Side-chain replacements in a minibinder against a Chloroflexota nucleotidyltransferase domain protein

A surface that mixes acidic, basic and nonpolar patches poses a difficult problem, because a binder must cover the greasy parts without burying unpaired charges beside them. The target here, a nucleotidyltransferase domain-containing protein from Chloroflexota, presented such a surface to an 84-residue minibinder. Every structure was modelled, and every gain, loss or retention of binding was computed rather than measured.

Target sequence: MPNQTVQQAIQMMVERLVARFDPEQIILFGSQARESANPASDVDLLVIMPFSGSKRAKQLEMRVALRDITIPKDIILATPDEVTRRRDIVGTIIRPALREGKVLYARSPE

Starting binder: MEEELRKRIIKFFKKFARRMLREAEEEGDDGEWHTVWPAEQLDPDVIREIKRELGGDFVVERIKAEDDYFIVYLRIKKPEELEQ

The two are predicted to dock like this:
Amino acid sequence: MPNQTVQQAIQMMVERLVARFDPEQIILFGSQARESANPASDVDLLVIMPFSGSKRAKQLEMRVALRDITIPKDIILATPDEVTRRRDIVGTIIRPALREGKVLYARSPE
Amino acid sequence: MEEELRKRIIKFFKKFARRMLREAEEEGDDGEWHTVWPAEQLDPDVIREIKRELGGDFVVERIKAEDDYFIVYLRIKKPEELEQ
Repeated sequence: MPNQTVQQAIQMMVERLVARFDPEQIILFGSQARESANPASDVDLLVIMPFSGSKRAKQLEMRVALRDITIPKDIILATPDEVTRRRDIVGTIIRPALREGKVLYARSPE
Repeated sequence: MEEELRKRIIKFFKKFARRMLREAEEEGDDGEWHTVWPAEQLDPDVIREIKRELGGDFVVERIKAEDDYFIVYLRIKKPEELEQ
């Protein structure tokens, strides 16, 4: 079972992000989303949610909440409007995340 | 520090820097990022290696936030800063 420890860390990250920040979606992207991911790869998460104030401050809150999870990880925060604007723009982080990523969490619509 | 962990940290920052450059090209220069690390993972030797691997085009600072973790601040240098 390659990536067993990484998979446990990803699950912990998702559960904690959902519990503390109530995002709309969390998408795994980058090398860990590919079938051939190796265990040494870092974890890239796109977290989609509305927020007010500084994106940088909110991203830091998320990283601090995950500080005890020792694998290298990257948390990219985007609003739903930002995702809509950038999903088709070549060169953005958001476009490949949506095209190649795995949805790890999605809030049910009500 | 474990040599394998050190290599993973360096690889992460090299990838992170490439992502910073891509985002700056796409949006204009907004390139400030903060990453969070357990305090024992980022000794001064690791920070020096990160700076070396990223070249002189990035500001890299280790900021002590609490006893158990550090923040690594990264930014693409502005033109006037390239003389420093």

The binder's first helix ran past the target's D42, D44, P72 and D74 toward I93 and R86, while its sheet faced a target helix bearing L60, R63, V64 and R67. All replacements were made in the binder, and each design was compared with the parent sequence, the best found up to that point.

The first design was F12Q/H34E. Helical F12 lay against the target's D42, P72, K73 and D74, while H34, on the first strand, touched target L60 and made a backbone hydrogen bond to R63. The pair was predicted to impair binding, and no reliable complex emerged. Both replacements traded rings for flexible polar chains, perhaps sacrificing packing, but their effects could not be separated.

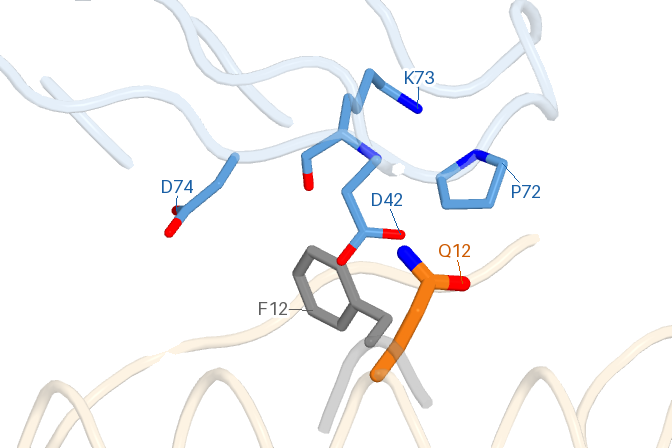
F12Q beside target D42, P72, K73 and D74, with the old side chain gray, the new one orange and target residues blue. Throughout, dashed lines are the polar contacts of just the one model drawn; the text goes by what most predictions agree on, which may be fewer bonds.

R19M replaced a helical arginine that formed salt bridges with the target's D44 and D74 and leaned on I76 and I93. This design was predicted to bind more weakly. Its placement was uncertain, leaving the cause open, though a wholly nonpolar side chain may have suited the acidic surroundings poorly.

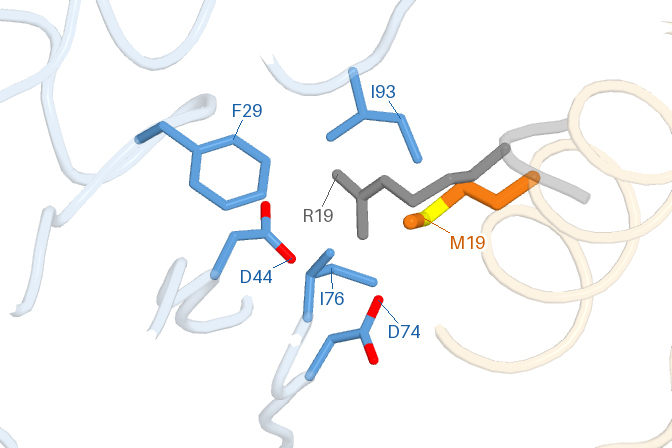
R19M with target F29, D44, D74, I76 and I93.

H34Y/D68E changed the histidine over target L60 and R63, along with a loop aspartate paired with target R67. Predicted binding was essentially unchanged. Y34 kept the histidine's contacts, plausibly because a backbone hydrogen bond needs no particular side chain. E68 lost the salt bridge and binder Y69 left target V64, while binder E27 and P38 reached target K55 and T70, respectively.

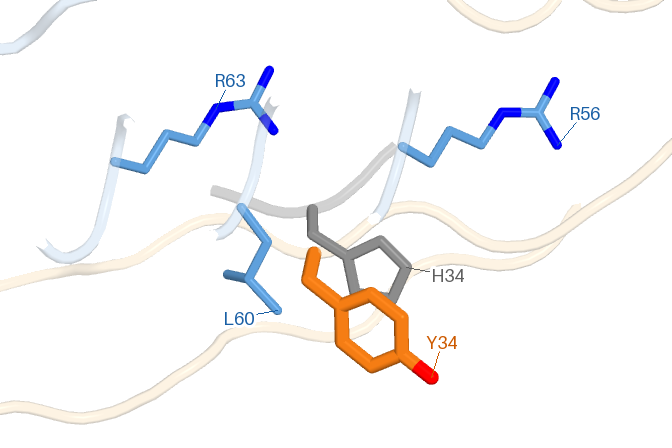
H34Y with target R56, L60 and R63.

E23M altered a helical glutamate that only grazed the target's I93. It was predicted to leave binding much as before. Methionine settled against the isoleucine, a reasonable nonpolar match that apparently added too little to matter.

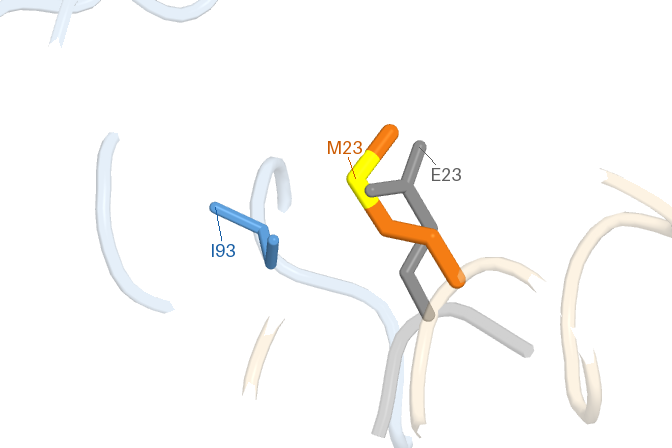
E23M beside target I93.

In E27A/W37Y, the affected residues were a helical glutamate paired with target R86 and a strand tryptophan resting on target P72. Weaker binding was predicted, with no dependable arrangement of the chains. Losing the charge pair, shrinking the ring over the proline, or both could have been responsible.

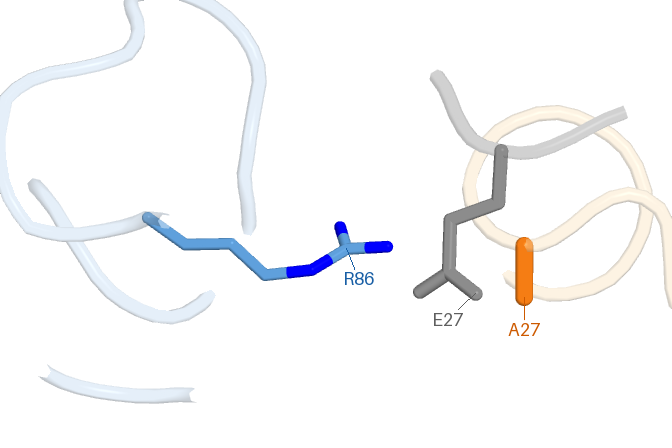
E27A beside target R86.

E27Q/H34W neutralized that same partner of target R86 and enlarged the ring over target L60. The design was predicted to bind about as well as the parent sequence. Q27 made no lasting contact, while W34 retained the L60 contact and the backbone bond to R63. The E27 salt bridge therefore seemed dispensable, at least alongside W34.

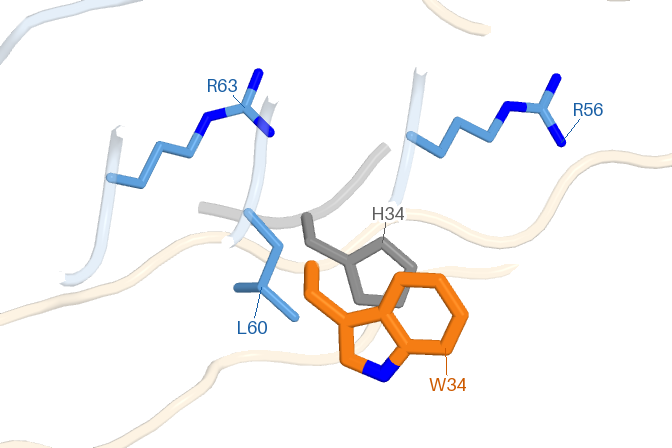
H34W with target R56, L60 and R63.

R19L/V36D replaced the arginine bridging target D44 and D74, and a strand valine nestled among target R63, V64 and R67. It was predicted to impair binding severely, and could not be docked convincingly. Leucine may have shared methionine's mismatch with the acidic patch, and aspartate would be costly to bury against V64, but neither replacement was tested alone.

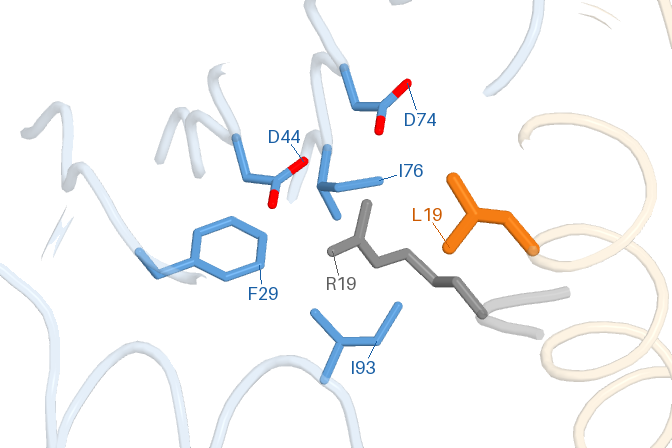
R19L with target F29, D44, D74, I76 and I93.

F16S removed a helical phenylalanine lying against the target's D74. The prediction showed little change in binding. Serine scarcely reached D74 and binder V36 lost target R67, but binder E23 met target I93, and H34 added a contact with target R56 and a hydrogen bond to R63. These adjustments may have compensated for the missing ring.

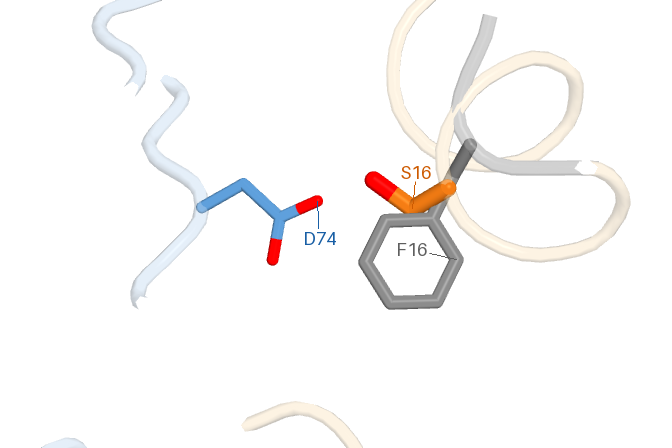
F16S beside target D74.

D68F put an aromatic ring in place of the loop aspartate paired with target R67. It too was predicted to preserve binding. F68 lay against R67, whose flat guanidinium group and aliphatic stem can accommodate a ring, so one interaction probably substituted for another. Binder P38 gained target T70, while Y69 lost target V64.

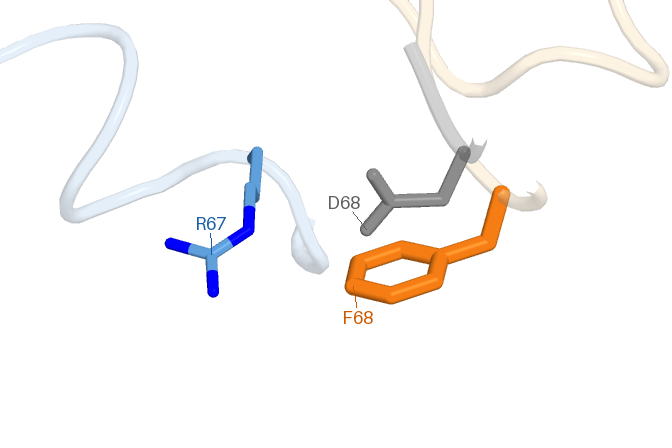
D68F beside target R67.

K11T changed a helical lysine that had no persistent contact with the target. Modelled binding stayed about level. Threonine also made no contact, consistent with a position outside the interface, although binder E23 paired with target R56 and P38 touched target T70.

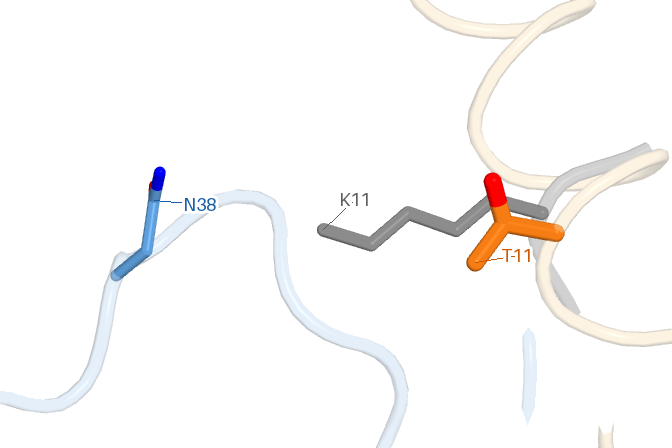
K11T near target N38.

Y69R replaced a tyrosine on the third strand that covered the target's V64 and R67. This was predicted to impair binding, and the resulting complex was uncertain. A likely explanation was that arginine brought positive charge to an already basic helix while covering the valine less well.

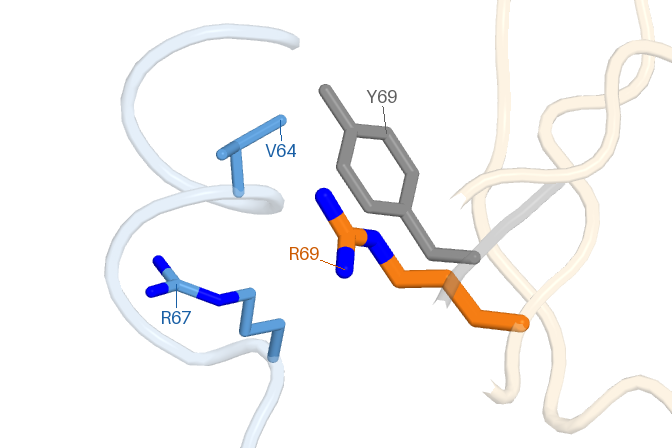
Y69R with target V64 and R67.

R8W exchanged an arginine early in the helix, in contact with target A40 and P72, for tryptophan. The design was predicted to bind more weakly and yielded no trustworthy binding geometry. A broad, rigid ring may have fitted these target loops less readily than a flexible chain.

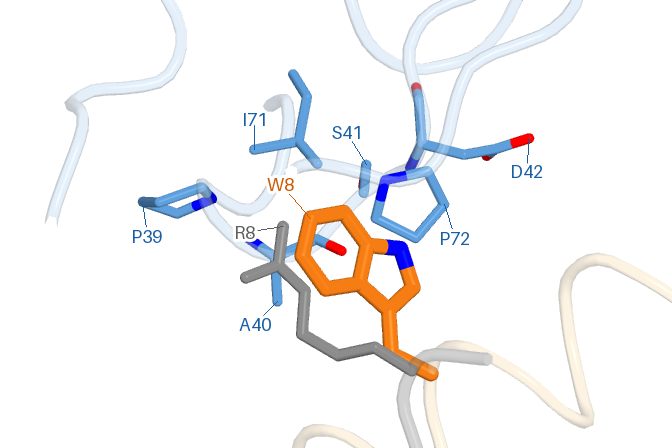
R8W with target P39, A40, S41, D42, I71 and P72.

R22Y/Q41E changed two peripheral residues, a helical arginine brushing target G91 and T92 and a loop glutamine brushing target T70. A large loss of binding was predicted. The model gave no reliable placement, and such faint original contacts did not explain the result.

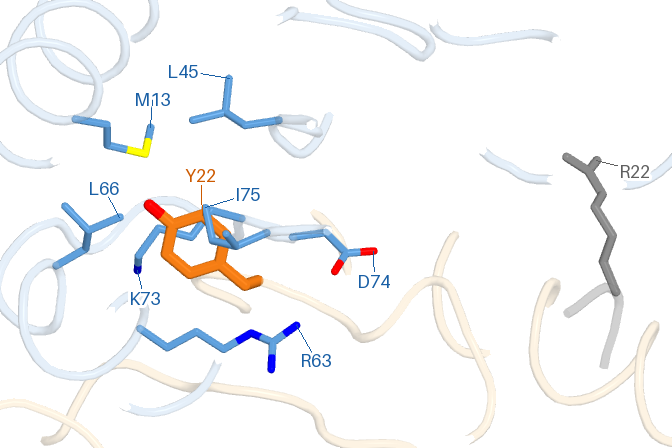
R22Y, laid onto the parent's pose, with target M13, L45, R63, L66, K73, D74 and I75.

R19D reversed the charge of the arginine that engaged target D44, D74, I76 and I93. Binding was predicted to remain roughly the same. D19 sat near the similarly negative D74, but binder R8 gained a hydrogen bond to the backbone of target P39, F16 met target R63, and R22 met target I93. These contacts may have offset the loss. The arginine's salt bridges were thus not indispensable, and their removal alone could not account for the methionine result.

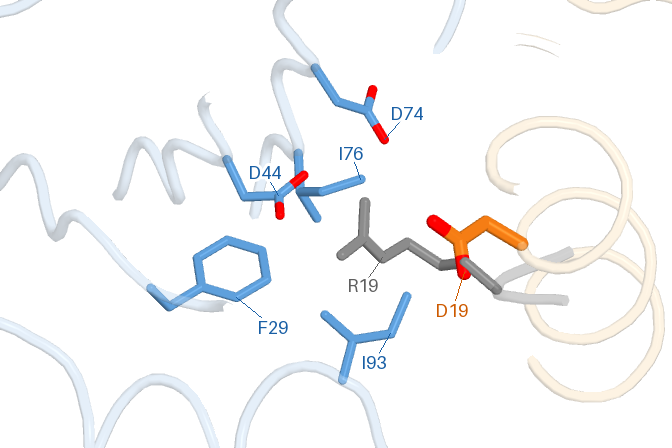
R19D with target F29, D44, D74, I76 and I93.

R8Y/E27Q altered the arginine against target A40 and P72 and the glutamate paired with target R86. The combination was predicted to impair binding, leaving the binder's position unresolved. Since Q27 had been tolerated in another pairing and W8 had not been tolerated alone, the ring at position 8 was the likelier cause.

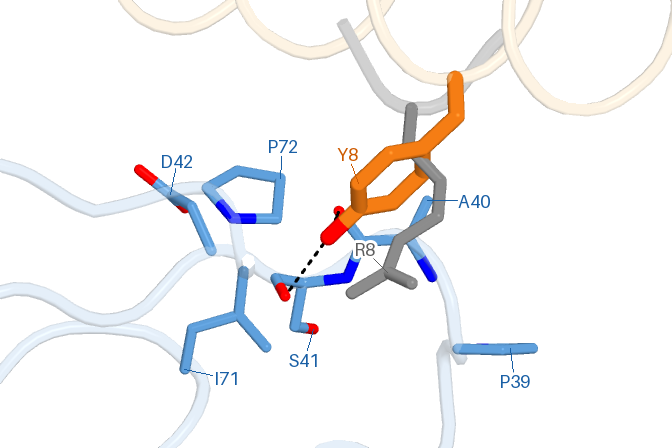
R8Y with target P39, A40, S41, D42, I71 and P72.

E32I replaced a loop glutamate, just before the first strand, that made only glancing contact with target R56. It was predicted to bind much more tightly and became the parent sequence. I32 and binder D29 both formed backbone hydrogen bonds to R56, while binder E27 paired with target K55 and R22 rested on target I93. Isoleucine is β-branched and favors an extended backbone, so it may have helped by shaping the loop for these bonds.

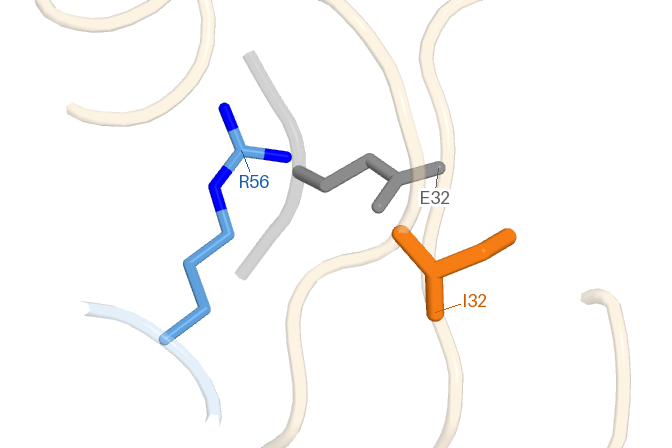
E32I beside target R56.

On this background, F16N/E23K changed a phenylalanine now touching target R63 and D74, and a glutamate skimming target I76 and I93. Binding was predicted to weaken sharply, and no credible complex was obtained. Serine at 16 and methionine at 23 had each been tolerated earlier, so the new side chains, their combination or the new background may have mattered more than the residues lost.

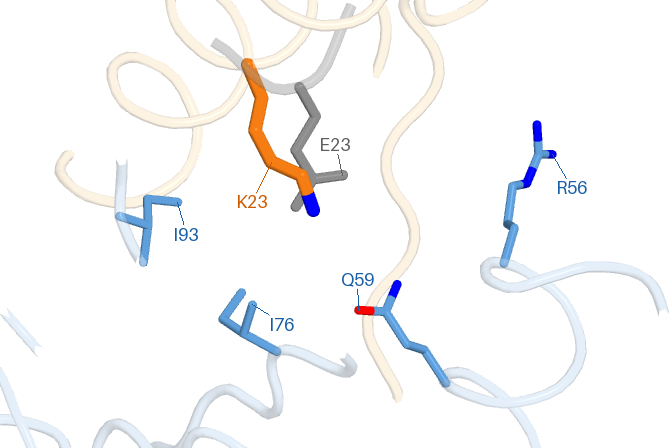
E23K with target R56, Q59, I76 and I93.

W37K replaced the strand tryptophan on the target's P72. The design was predicted to bind far more weakly. Lysine found no stable partner. Binder R8 also lost P72 and its hydrogen bond to the target's A40 backbone, and F12 lost target D42, although E27 paired with target R86. Aromatic faces stack well on proline, and this one probably steadied the neighboring contacts too.

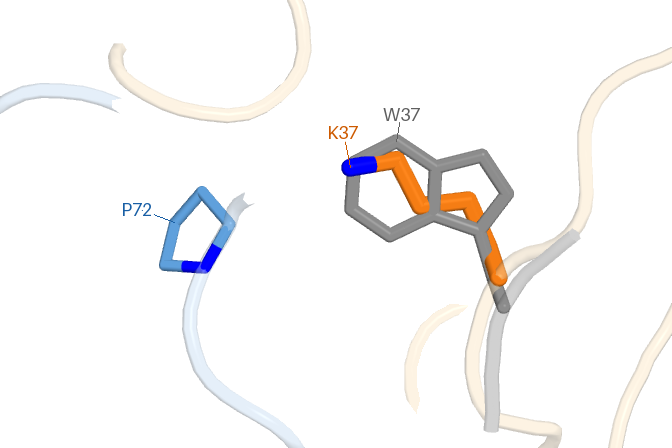
W37K beside target P72.

H34N/A65K changed the histidine over target L60 and R63, and a second-strand alanine with no regular target contact. The pair was predicted to improve binding and was carried forward. N34 kept the L60 contact and the backbone bond to R63, and added hydrogen bonds to R63 and to the backbone of target R56. K65 stayed clear of the target, and binder K15 lost its packing against target D42. Asparagine's compact amide, both donor and acceptor, offered the likelier explanation, but K65 could have contributed indirectly.

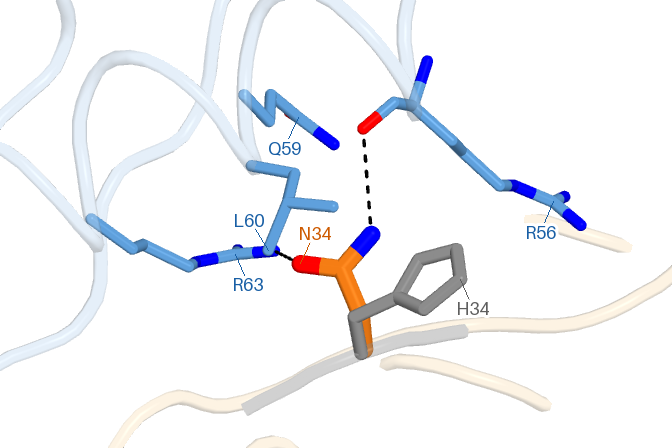
H34N with target R56, Q59, L60 and R63.

The best design overall was E32I/H34N/A65K, predicted to bind far more tightly than the starting binder, with a confidently modelled interface.

Final binder: MEEELRKRIIKFFKKFARRMLREAEEEGDDGIWNTVWPAEQLDPDVIREIKRELGGDFVVERIKKEDDYFIVYLRIKKPEELEQ

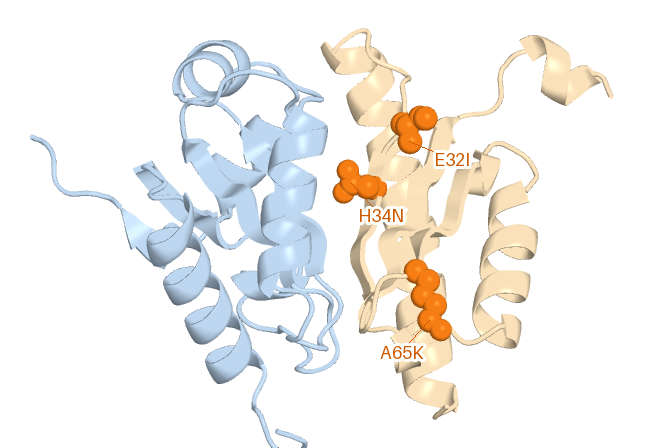
The final complex, with the target pale blue, the binder pale orange and side chains that differ from the start shown as orange spheres.

The predictions favored a binder that met the target's R56 to R63 stretch with hydrogen bonds. Isoleucine at binder position 32 gave the clearest gain, apparently through backbone shape, and in the final model binder D29, W33 and N34 all engaged target R56. Asparagine at 34, tested only with K65, looked preferable to larger rings.

They also favored keeping the nonpolar contacts, above all binder W37 on target P72, with flexible R8 and aromatic F12 nearby, and binder V36 and Y69 over target V64. The evidence for F12 and V36 came only from paired replacements. Binder K15, R19, E26, E27 and D68 supplied complementary charges, although the salt bridges at 19, 27 and 68 could each be lost in some design at little predicted cost. The choices to avoid were aromatic rings at 8, methionine at 19, lysine at 37 and arginine at 69, along with the pairs R19L/V36D, R22Y/Q41E and F16N/E23K.